The target is a VOC family protein from Candidatus Bathyarchaeota.

Target sequence: MKLPAIDGLITFLYYKDLKKAEDFYRDVMGFQLVTDQGWAKIFNVAESAHVGLVDGNRGYHKASPTKPVMITVVVHDVDQWYEHLQKLGVKTLTEPKDNQELGLRMFLLEDPEGYVIEIQKFY

Starting nanobody, numbered sequentially along the chain: QVQLVETGGGLVQAGGSLRLSCAASGNLLSFTALGWYRQAPGKQRELVAAINIFGRTNYADSVQGRFTISRDNAKNAVYLQMNSLTPEDTAVYFCNAERPELGVPGDTYDYWGQGTQVTVSS

Predicted complex (target, then binder):
């Protein structure tokens, strides 16, 4: 059976302070803004992968202190990303670490409202 | 209120080219799909070309390979390059923009320009 085509994926995240979230994903993470409706802003992460930032007061979901979502950004050079964030003064949750059993290197940070972002390389 | 204004229409001989432009008074980044439609006398309006936020394009079979849609977010404009024109391409061309309300329970809104005439002579 042949499935219908998919053009891409957008994950929507919900915020109390949308402007602060937008500044973080644009200026710190370097994602490209591709749609801006004021209350919803969609950024391209890579190729067809996108993250959408939504004003929690208007959104289908409200901003919540519990964030049961983690975004893993897969990169070629985890340490270079760590140094980049350190130079910008961005606090991380962990330092880069290898996990030889899983064949990866990664570290964690939080965005401005506590969504966890994993920066990861697969070996 | 978003206004869409088409320019670049006119009279051209068969085999020729034209480039249509659509300027928006609002931010084109607020739309998820942009497109060109055309309507010939006595016919229904038909899709010519569309482009979405992923960069995916869709063309009517009758224009595939001859027409190209593009957008320029810095200039807040969308374009239709029309090559190898034939008299069957004669129509009023309309710019269209779709704005589904994303991330919320909401509606989809459509905006239309007033149209620009393209006439292709034999």
């Amino acid at each position: 059976m042949k499935l219908p085509a998919i053009d891409g994926l957008i994950t929507f995240l919900y915020y109390k302070d949308l402007k602060k979230a937008e500044d973080f994903y644009r200026d710190v993470m370097g994602f490209q803004l591709v749609t801006d409706q004021g209350w919803a802003k969609i950024f391209n992460v890579a190729e067809s992968a996108h993250v959408g930032l939504v004003d929690g007061n208007r959104g289908y979901h409200k901003a919540s202190p519990t964030k049961p979502v983690m975004i893993t950004v897969v990169v070629h050079d985890v340490d270079q990303w760590y140094e980049h964030l350190q130079k910008l003064g961005v606090k991380t949750l962990t330092e880069p670490k290898d996990n030889q059993e899983l064949g990866l290197r990664m570290f964690l940070l939080e965005d401005p409202e506590g969504y966890v972002i994993e920066i990861q390389k697969f070996y | 209120q978003v206004q869409l204004v088409e320019t670049g229409g006119g009279l051209v001989q068969a085999g020729g080219s034209l480039r249509l432009s659509c300027a928006a008074s609002g931010n084109l980044l607020s739309f998820t799909a942009l497109g060109w439609y055309r309507q010939a006398p006595g016919k229904q309006r038909e899709l010519v070309a569309a482009i979405n936020i992923f960069g995916r394009t869709n063309y009517a079979d009758s224009v595939q390979g001859r027409f190209t849609i593009s957008r320029d977010n810095a200039k807040n404009a969308v374009y239709l390059q029309m090559n190898s024109l034939t008299p069957e391409d004669t129509a009023v061309y309309f710019c269209n923009a779709e704005r589904p309300e994303l991330g919320v329970p909401g509606d989809t809104y459509d905006y239309w320009g007033q149209g620009t005439q393209v006439t292709v002579s034999s």

All structures and changes in binding described here are computed predictions, and none has been confirmed by measurement.

## Step 1: Gly103Arg

The Gly103Arg substitution is predicted to compromise affinity severely. Gly103, in the binder's CDR3, hydrogen bonds through its backbone to the target's Tyr14 and to the backbone of the target's Tyr60. With arginine there, the binder has no reliable placement on the target. Glycine can adopt backbone angles that other residues find costly, so the loop may depend on that freedom to make its bonds. We keep the starting sequence as the working design.

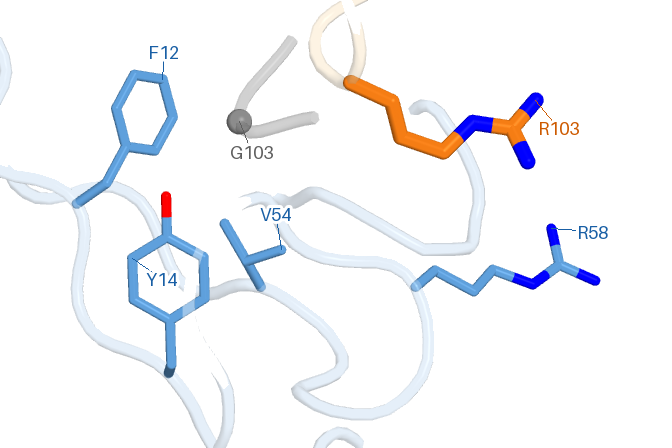
Gly103Arg laid onto the earlier design's pose, with the old residue in gray, the new side chain in orange and the target's Phe12, Tyr14, Val54 and Arg58 in blue. Each close-up shows one of several predicted models, with close polar atoms joined by dashes; the text counts only contacts that most of the models share.

## Step 2: Leu29His and Glu101Val

Leu29His together with Glu101Val is predicted to be strongly unfavorable for binding. Leu29, in CDR1, rests against the target's Val34 and shares a backbone hydrogen bond with its Asp36, while Glu101, in CDR3, lies against the target's Trp39. The pair puts a polar ring beside a hydrophobic residue and trades a long acidic side chain for a short, branched one. The modelled complex is too uncertain to show which matters more, and neither is kept.

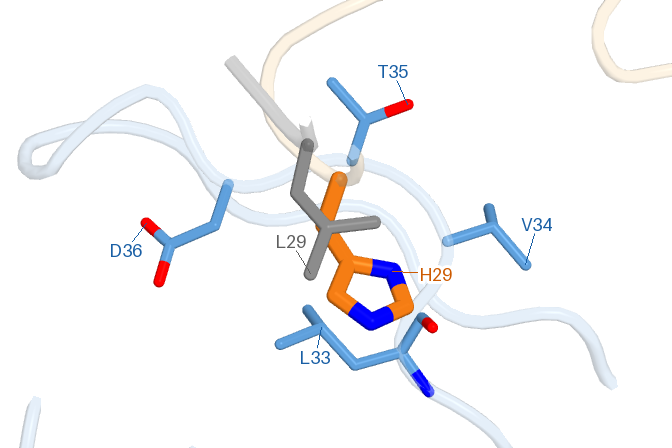
Leu29His beside the target's Leu33, Val34, Thr35 and Asp36.

## Step 3: Arg56Lys

The complex formed with the binder bearing Arg56Lys is predicted to be tighter than with the working design. Arg56, in CDR2, both leans on the target's Asp7 and forms a salt bridge with it. Lysine keeps the contact and the positive charge, which suits an acidic neighbor, but shows no salt bridge in this model. The contacts therefore don't explain the gain. Lys56 joins the working design.

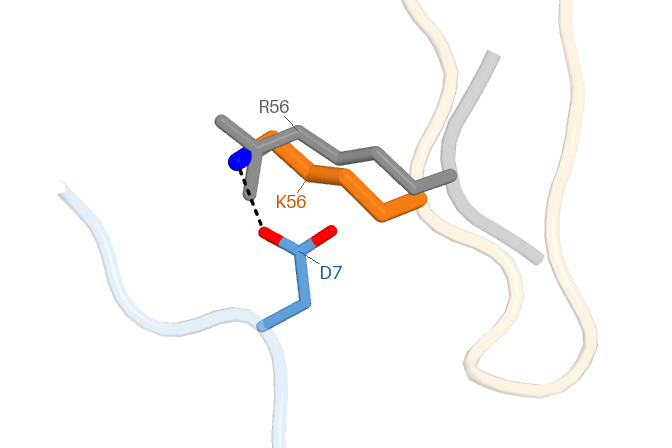
Arg56Lys next to the target's Asp7.

## Step 4: Phe54Leu and Glu101Ile

Computed against the working design, Phe54Leu with Glu101Ile comes out sharply negative for binding. The binder's Phe54, in CDR2, covers a patch made of the target's Asp7, Gly8, Ile10 and His50. Leucine is still hydrophobic but lacks the broad, flat face of a ring, and isoleucine at 101 removes the charge beside the target's Trp39. Either change could explain why no dependable binding mode emerges. Both are dropped.

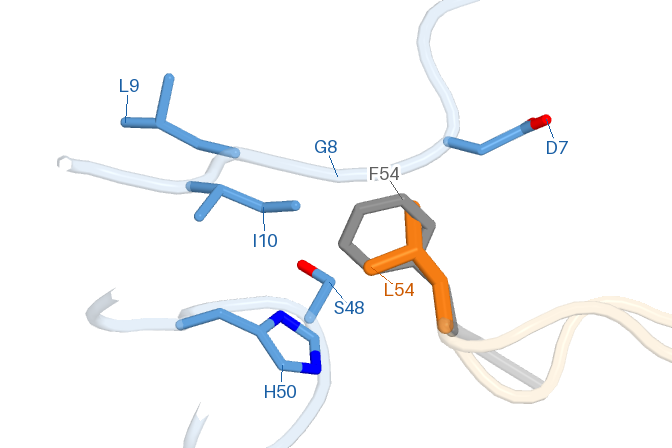
Phe54Leu among the target's Asp7, Gly8, Ile10 and His50.

## Step 5: Leu29Asn and Pro105Val

Should the binder carry Leu29Asn and Pro105Val, its affinity is expected to hold roughly steady. Asn29 gives up the packing on the target's Val34 but retains the backbone bond to Asp36. In CDR3, valine sits against the target's Tyr60 just as proline does, and the binder's Ser30 picks up contact with the target's Gln37. Neither the leucine nor the proline seems essential, although a loss and a gain could be cancelling. The working design stays as it is.

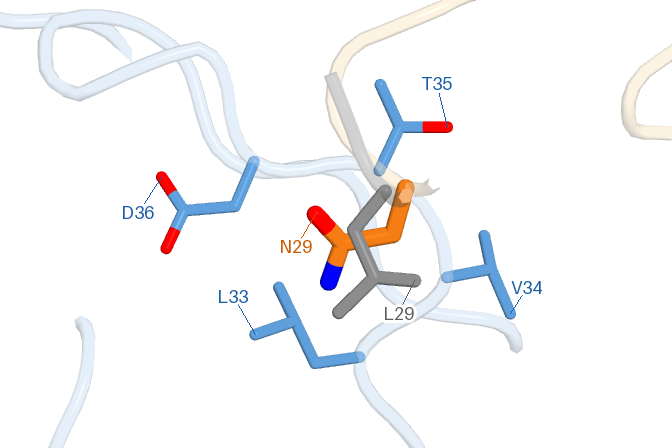
Leu29Asn alongside the target's Leu33, Val34, Thr35 and Asp36.

## Step 6: Glu101Asn

Binding with Glu101Asn is predicted to worsen. Asparagine still touches the target's Trp39, but the binder's neighboring Leu102 loses a backbone hydrogen bond that it makes to that tryptophan in the working design. My reading is that glutamate's length or charge helps hold this stretch of CDR3 in place. That would also fit the valine and isoleucine variants, though each came with a second substitution. We keep Glu101.

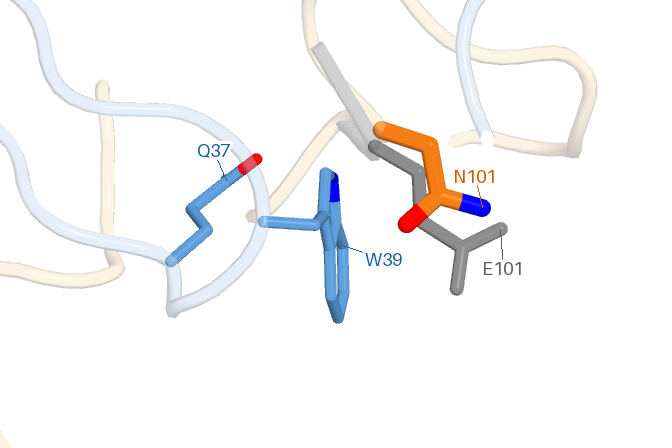
Glu101Asn near the target's Gln37 and Trp39.

## Step 7: Ser30Ala

The Ser30Ala substitution is predicted to leave affinity about the same. This CDR1 residue hydrogen bonds to the target's Gln37 through its backbone, and alanine does so too. The serine hydroxyl thus appears to contribute little. With nothing gained, Ser30 stays.

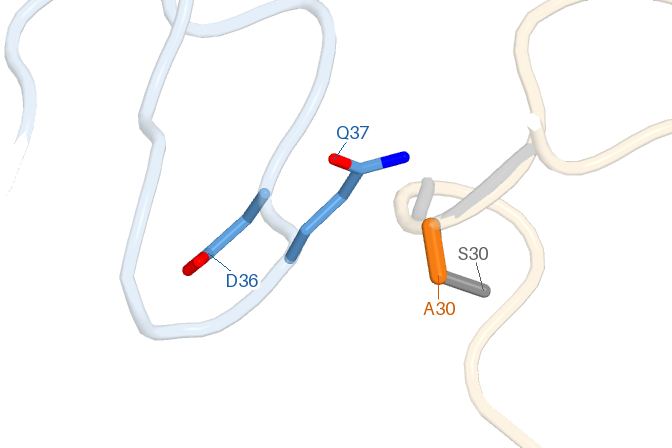
Ser30Ala by the target's Asp36 and Gln37.

## Step 8: Gly103Ser

Gly103Ser is computed to be highly unfavorable for binding. Where glycine makes its backbone bonds to the target's Tyr14 and Tyr60, serine leaves the whole docking arrangement in doubt. Serine is small, yet it fares much like arginine, so bulk alone is an unlikely explanation. A preference for glycine's backbone geometry would account for both. The substitution is set aside.

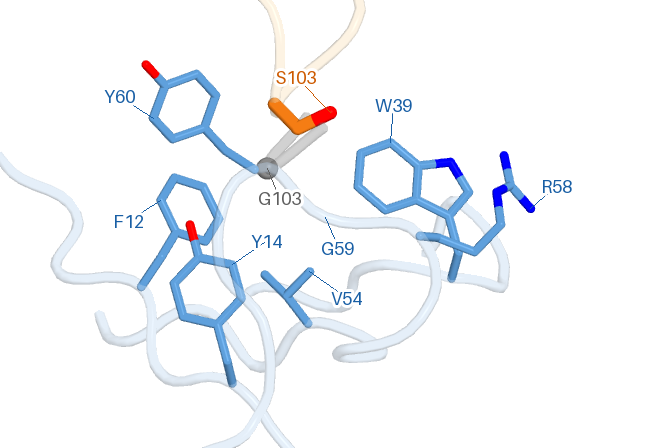
Gly103Ser surrounded by target residues including Phe12, Tyr14, Trp39 and Tyr60.

## Step 9: Gly103Asn

With the binder bearing Gly103Asn, the modelled complex is likely looser than with the working design. Asparagine keeps the backbone bond to the target's Tyr60, hydrogen bonds to Tyr14, and adds packing against Phe12, Tyr14 and Val54. Meanwhile the binder's Leu102 loses its contact with Phe12, so the new packing may come at a neighbor's expense.

Asparagine tolerates glycine-like backbone angles better than most residues, which could be why it costs less than serine or arginine. Gly103 remains in the working design.

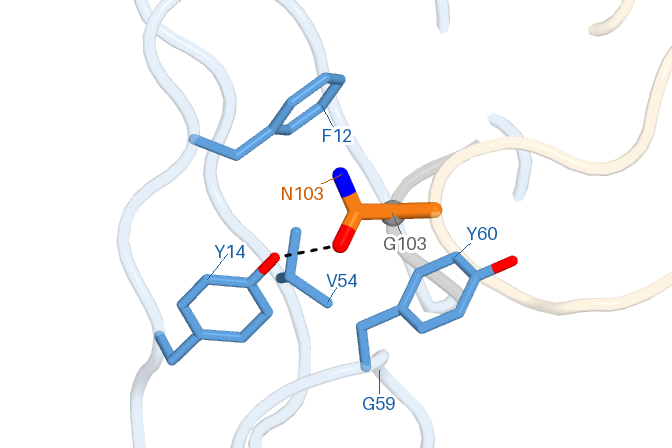
Gly103Asn with the target's Phe12, Tyr14, Val54, Gly59 and Tyr60.

## Step 10: Phe54Ile and Glu101Asn

For Phe54Ile with Glu101Asn, the computed outcome is heavily negative relative to the working design. No trustworthy complex is left in which to follow the old contacts, those of Phe54 around the target's Ile10 and His50 and of Glu101 on Trp39. Glu101Asn alone carries a milder penalty, so replacing the ring with a branched aliphatic side chain probably adds damage of its own. Neither change goes forward.

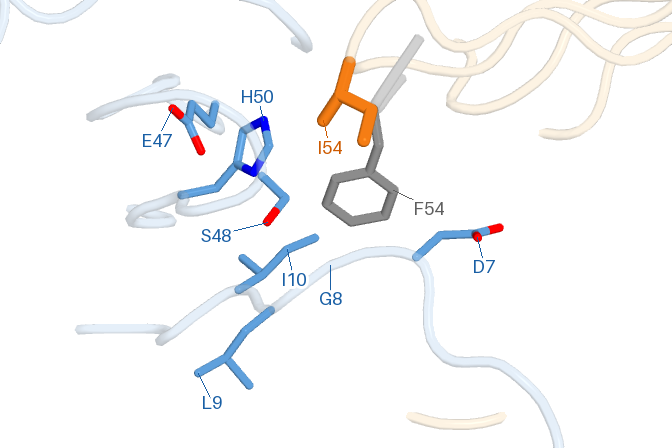
Phe54Ile facing target residues including Asp7, Gly8, Ile10 and His50.

## Step 11: Ile53Leu and Phe54His

If the binder takes on Ile53Leu and Phe54His, its predicted affinity falls steeply. These are adjacent CDR2 residues, with Ile53 resting on the target's Ile42 and Phe54 on the patch from Asp7, Gly8, Ile10 and His50. Leucine shifts the branch point of one side chain, while histidine makes the other ring smaller and more polar. The binder's position becomes uncertain, and this step cannot separate the two effects. The working design is unchanged.

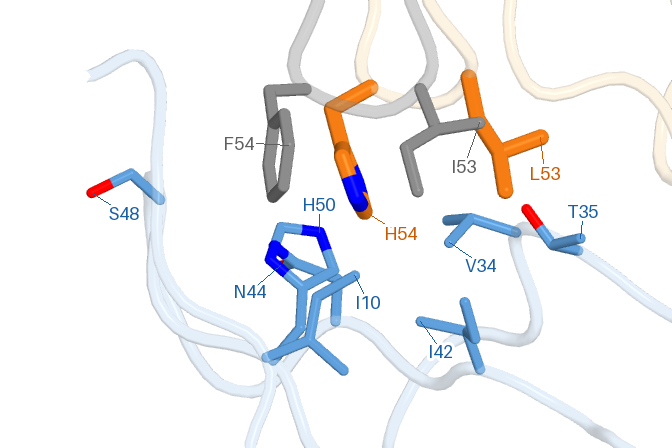
Phe54His and Ile53Leu laid onto the earlier design's pose, near the target's Ile10, Val34, Thr35, Ile42 and His50.

## Step 12: Val104Asp

Modelled binding with Val104Asp worsens greatly. The binder's Val104, in CDR3, nestles against the target's Trp39 and Arg58. One might expect aspartate to pair with the arginine, but the variant finds no convincing fit. Valine probably suits the tryptophan ring and the aliphatic part of the arginine, whereas a carboxylate would have to shed water to sit there. We retain Val104.

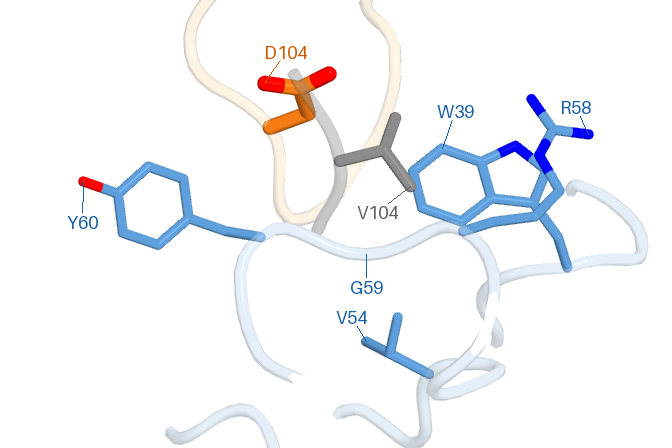
Val104Asp near the target's Trp39, Val54, Arg58, Gly59 and Tyr60.

## Step 13: Ile53Leu and Arg99Phe

The Ile53Leu and Arg99Phe substitutions together are predicted to boost affinity. Arg99, in CDR3, only grazes the target's Gln37 and Trp39, but phenylalanine settles against both, offering a flat surface that suits an amide and an indole. Leu53 gives up isoleucine's packing on the target's Ile42 and just brushes Ile10, Val34, Thr35 and His50.

The new aromatic contact is a plausible source of the gain, but neither substitution is tested alone. Since Leu53 is tolerated here, Phe54His becomes the likelier cause of the loss in step 11. Leu53 and Phe99 both enter the working design.

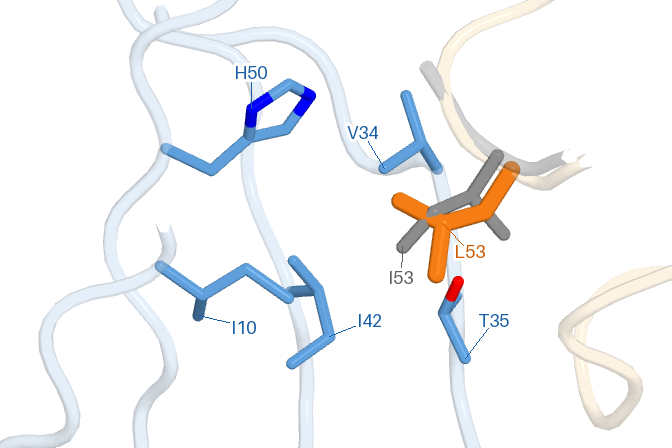
Ile53Leu amid the target's Ile10, Val34, Thr35, Ile42 and His50.

## Step 14: Phe54Gln and Leu102Phe

The combination of Phe54Gln and Leu102Phe is predicted to be very unfavorable for binding. The binder's Leu102 tucks against the target's Phe12, Gln37 and Ile42, while its backbone hydrogen bonds to Gln37 and Trp39. Phenylalanine may be too large for that space, and glutamine at 54 takes the hydrophobic ring away from the target's Ile10 and His50. With both sites altered and no credible complex to inspect, I can't divide the blame. Both are discarded.

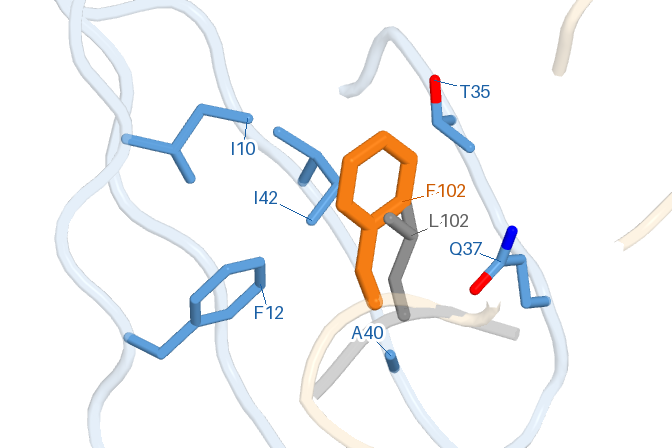
Leu102Phe among the target's Ile10, Phe12, Thr35, Gln37, Ala40 and Ile42.

## Step 15: Ala33Arg and Pro105Lys

The binder bearing Ala33Arg and Pro105Lys is expected to form a tighter complex than the working design does. Position 33, in CDR1, makes no consistent contact with the target as either alanine or arginine. Lys105 lies against the target's Tyr60, as proline and valine do, presumably using its aliphatic stem. The contacts offer no clear reason for the improvement, and neither substitution can be credited alone. Both are carried forward.

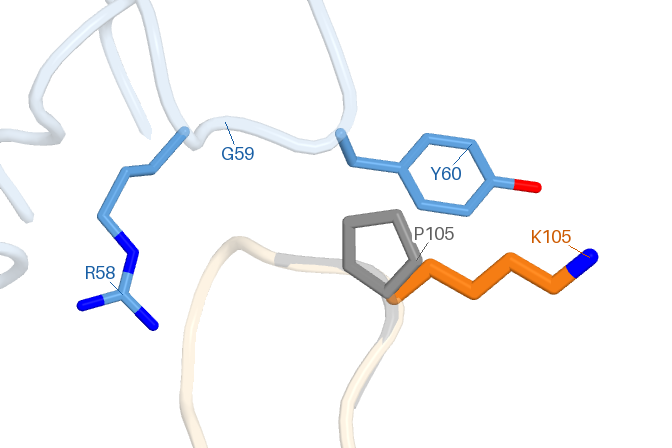
Pro105Lys beside the target's Arg58, Gly59 and Tyr60.

## The final design

The best design overall carries Ala33Arg, Ile53Leu, Arg56Lys, Arg99Phe and Pro105Lys. It is predicted to bind far better than the starting nanobody, though its modelled interface is only moderately confident.

Final sequence: QVQLVETGGGLVQAGGSLRLSCAASGNLLSFTRLGWYRQAPGKQRELVAAINLFGKTNYADSVQGRFTISRDNAKNAVYLQMNSLTPEDTAVYFCNAEFPELGVKGDTYDYWGQGTQVTVSS

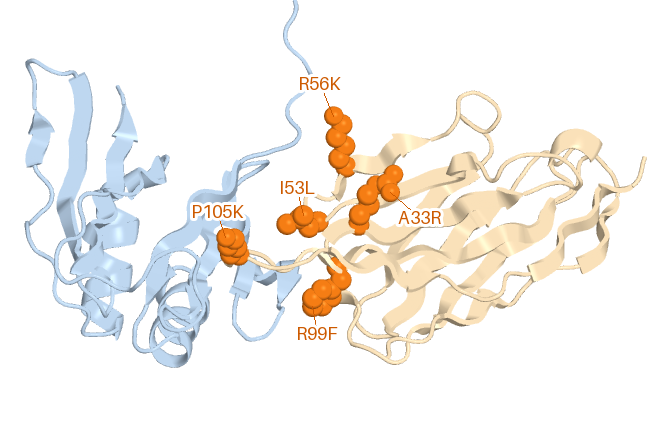
The whole final complex, with the target in pale blue, the binder in pale orange and the side chains that differ from the start as orange spheres.

## What this target wants from a binder

The predictions favor a CDR3 that brings its backbone close to the target, with Pro100 bonding to the target's Gln37, Leu102 to Gln37 and Trp39, and Gly103 to Tyr60. They favor glycine at binder position 103 over every replacement tried, and glutamate at 101 against the target's Trp39. Compact hydrophobic side chains suit 102, against the target's Phe12 and Ile42, and 104, against its Arg58, although the only alternative at 102 came in a pair. Phenylalanine at 99, introduced alongside Leu53, adds packing on Gln37 and Trp39.

In CDR2, the predictions favor phenylalanine at 54 over the target's Gly8, Ile10 and His50. Every variant lacking it fares much worse, though each also carries another substitution. The target's Asp7 takes a hydrogen bond from the binder's Asn52 and a salt bridge from Lys56 in the final model, and lysine is preferred to arginine there.

Binder positions 29 and 30 seem to work mainly through backbone bonds to the target's Asp36 and Gln37, leaving some freedom in their side chains, and 105 reaches Tyr60 as proline, valine or lysine. The changes the predictions advise against are adding a side chain at 103, putting aspartate at 104, shortening and neutralizing Glu101, and giving up the phenyl ring at 54.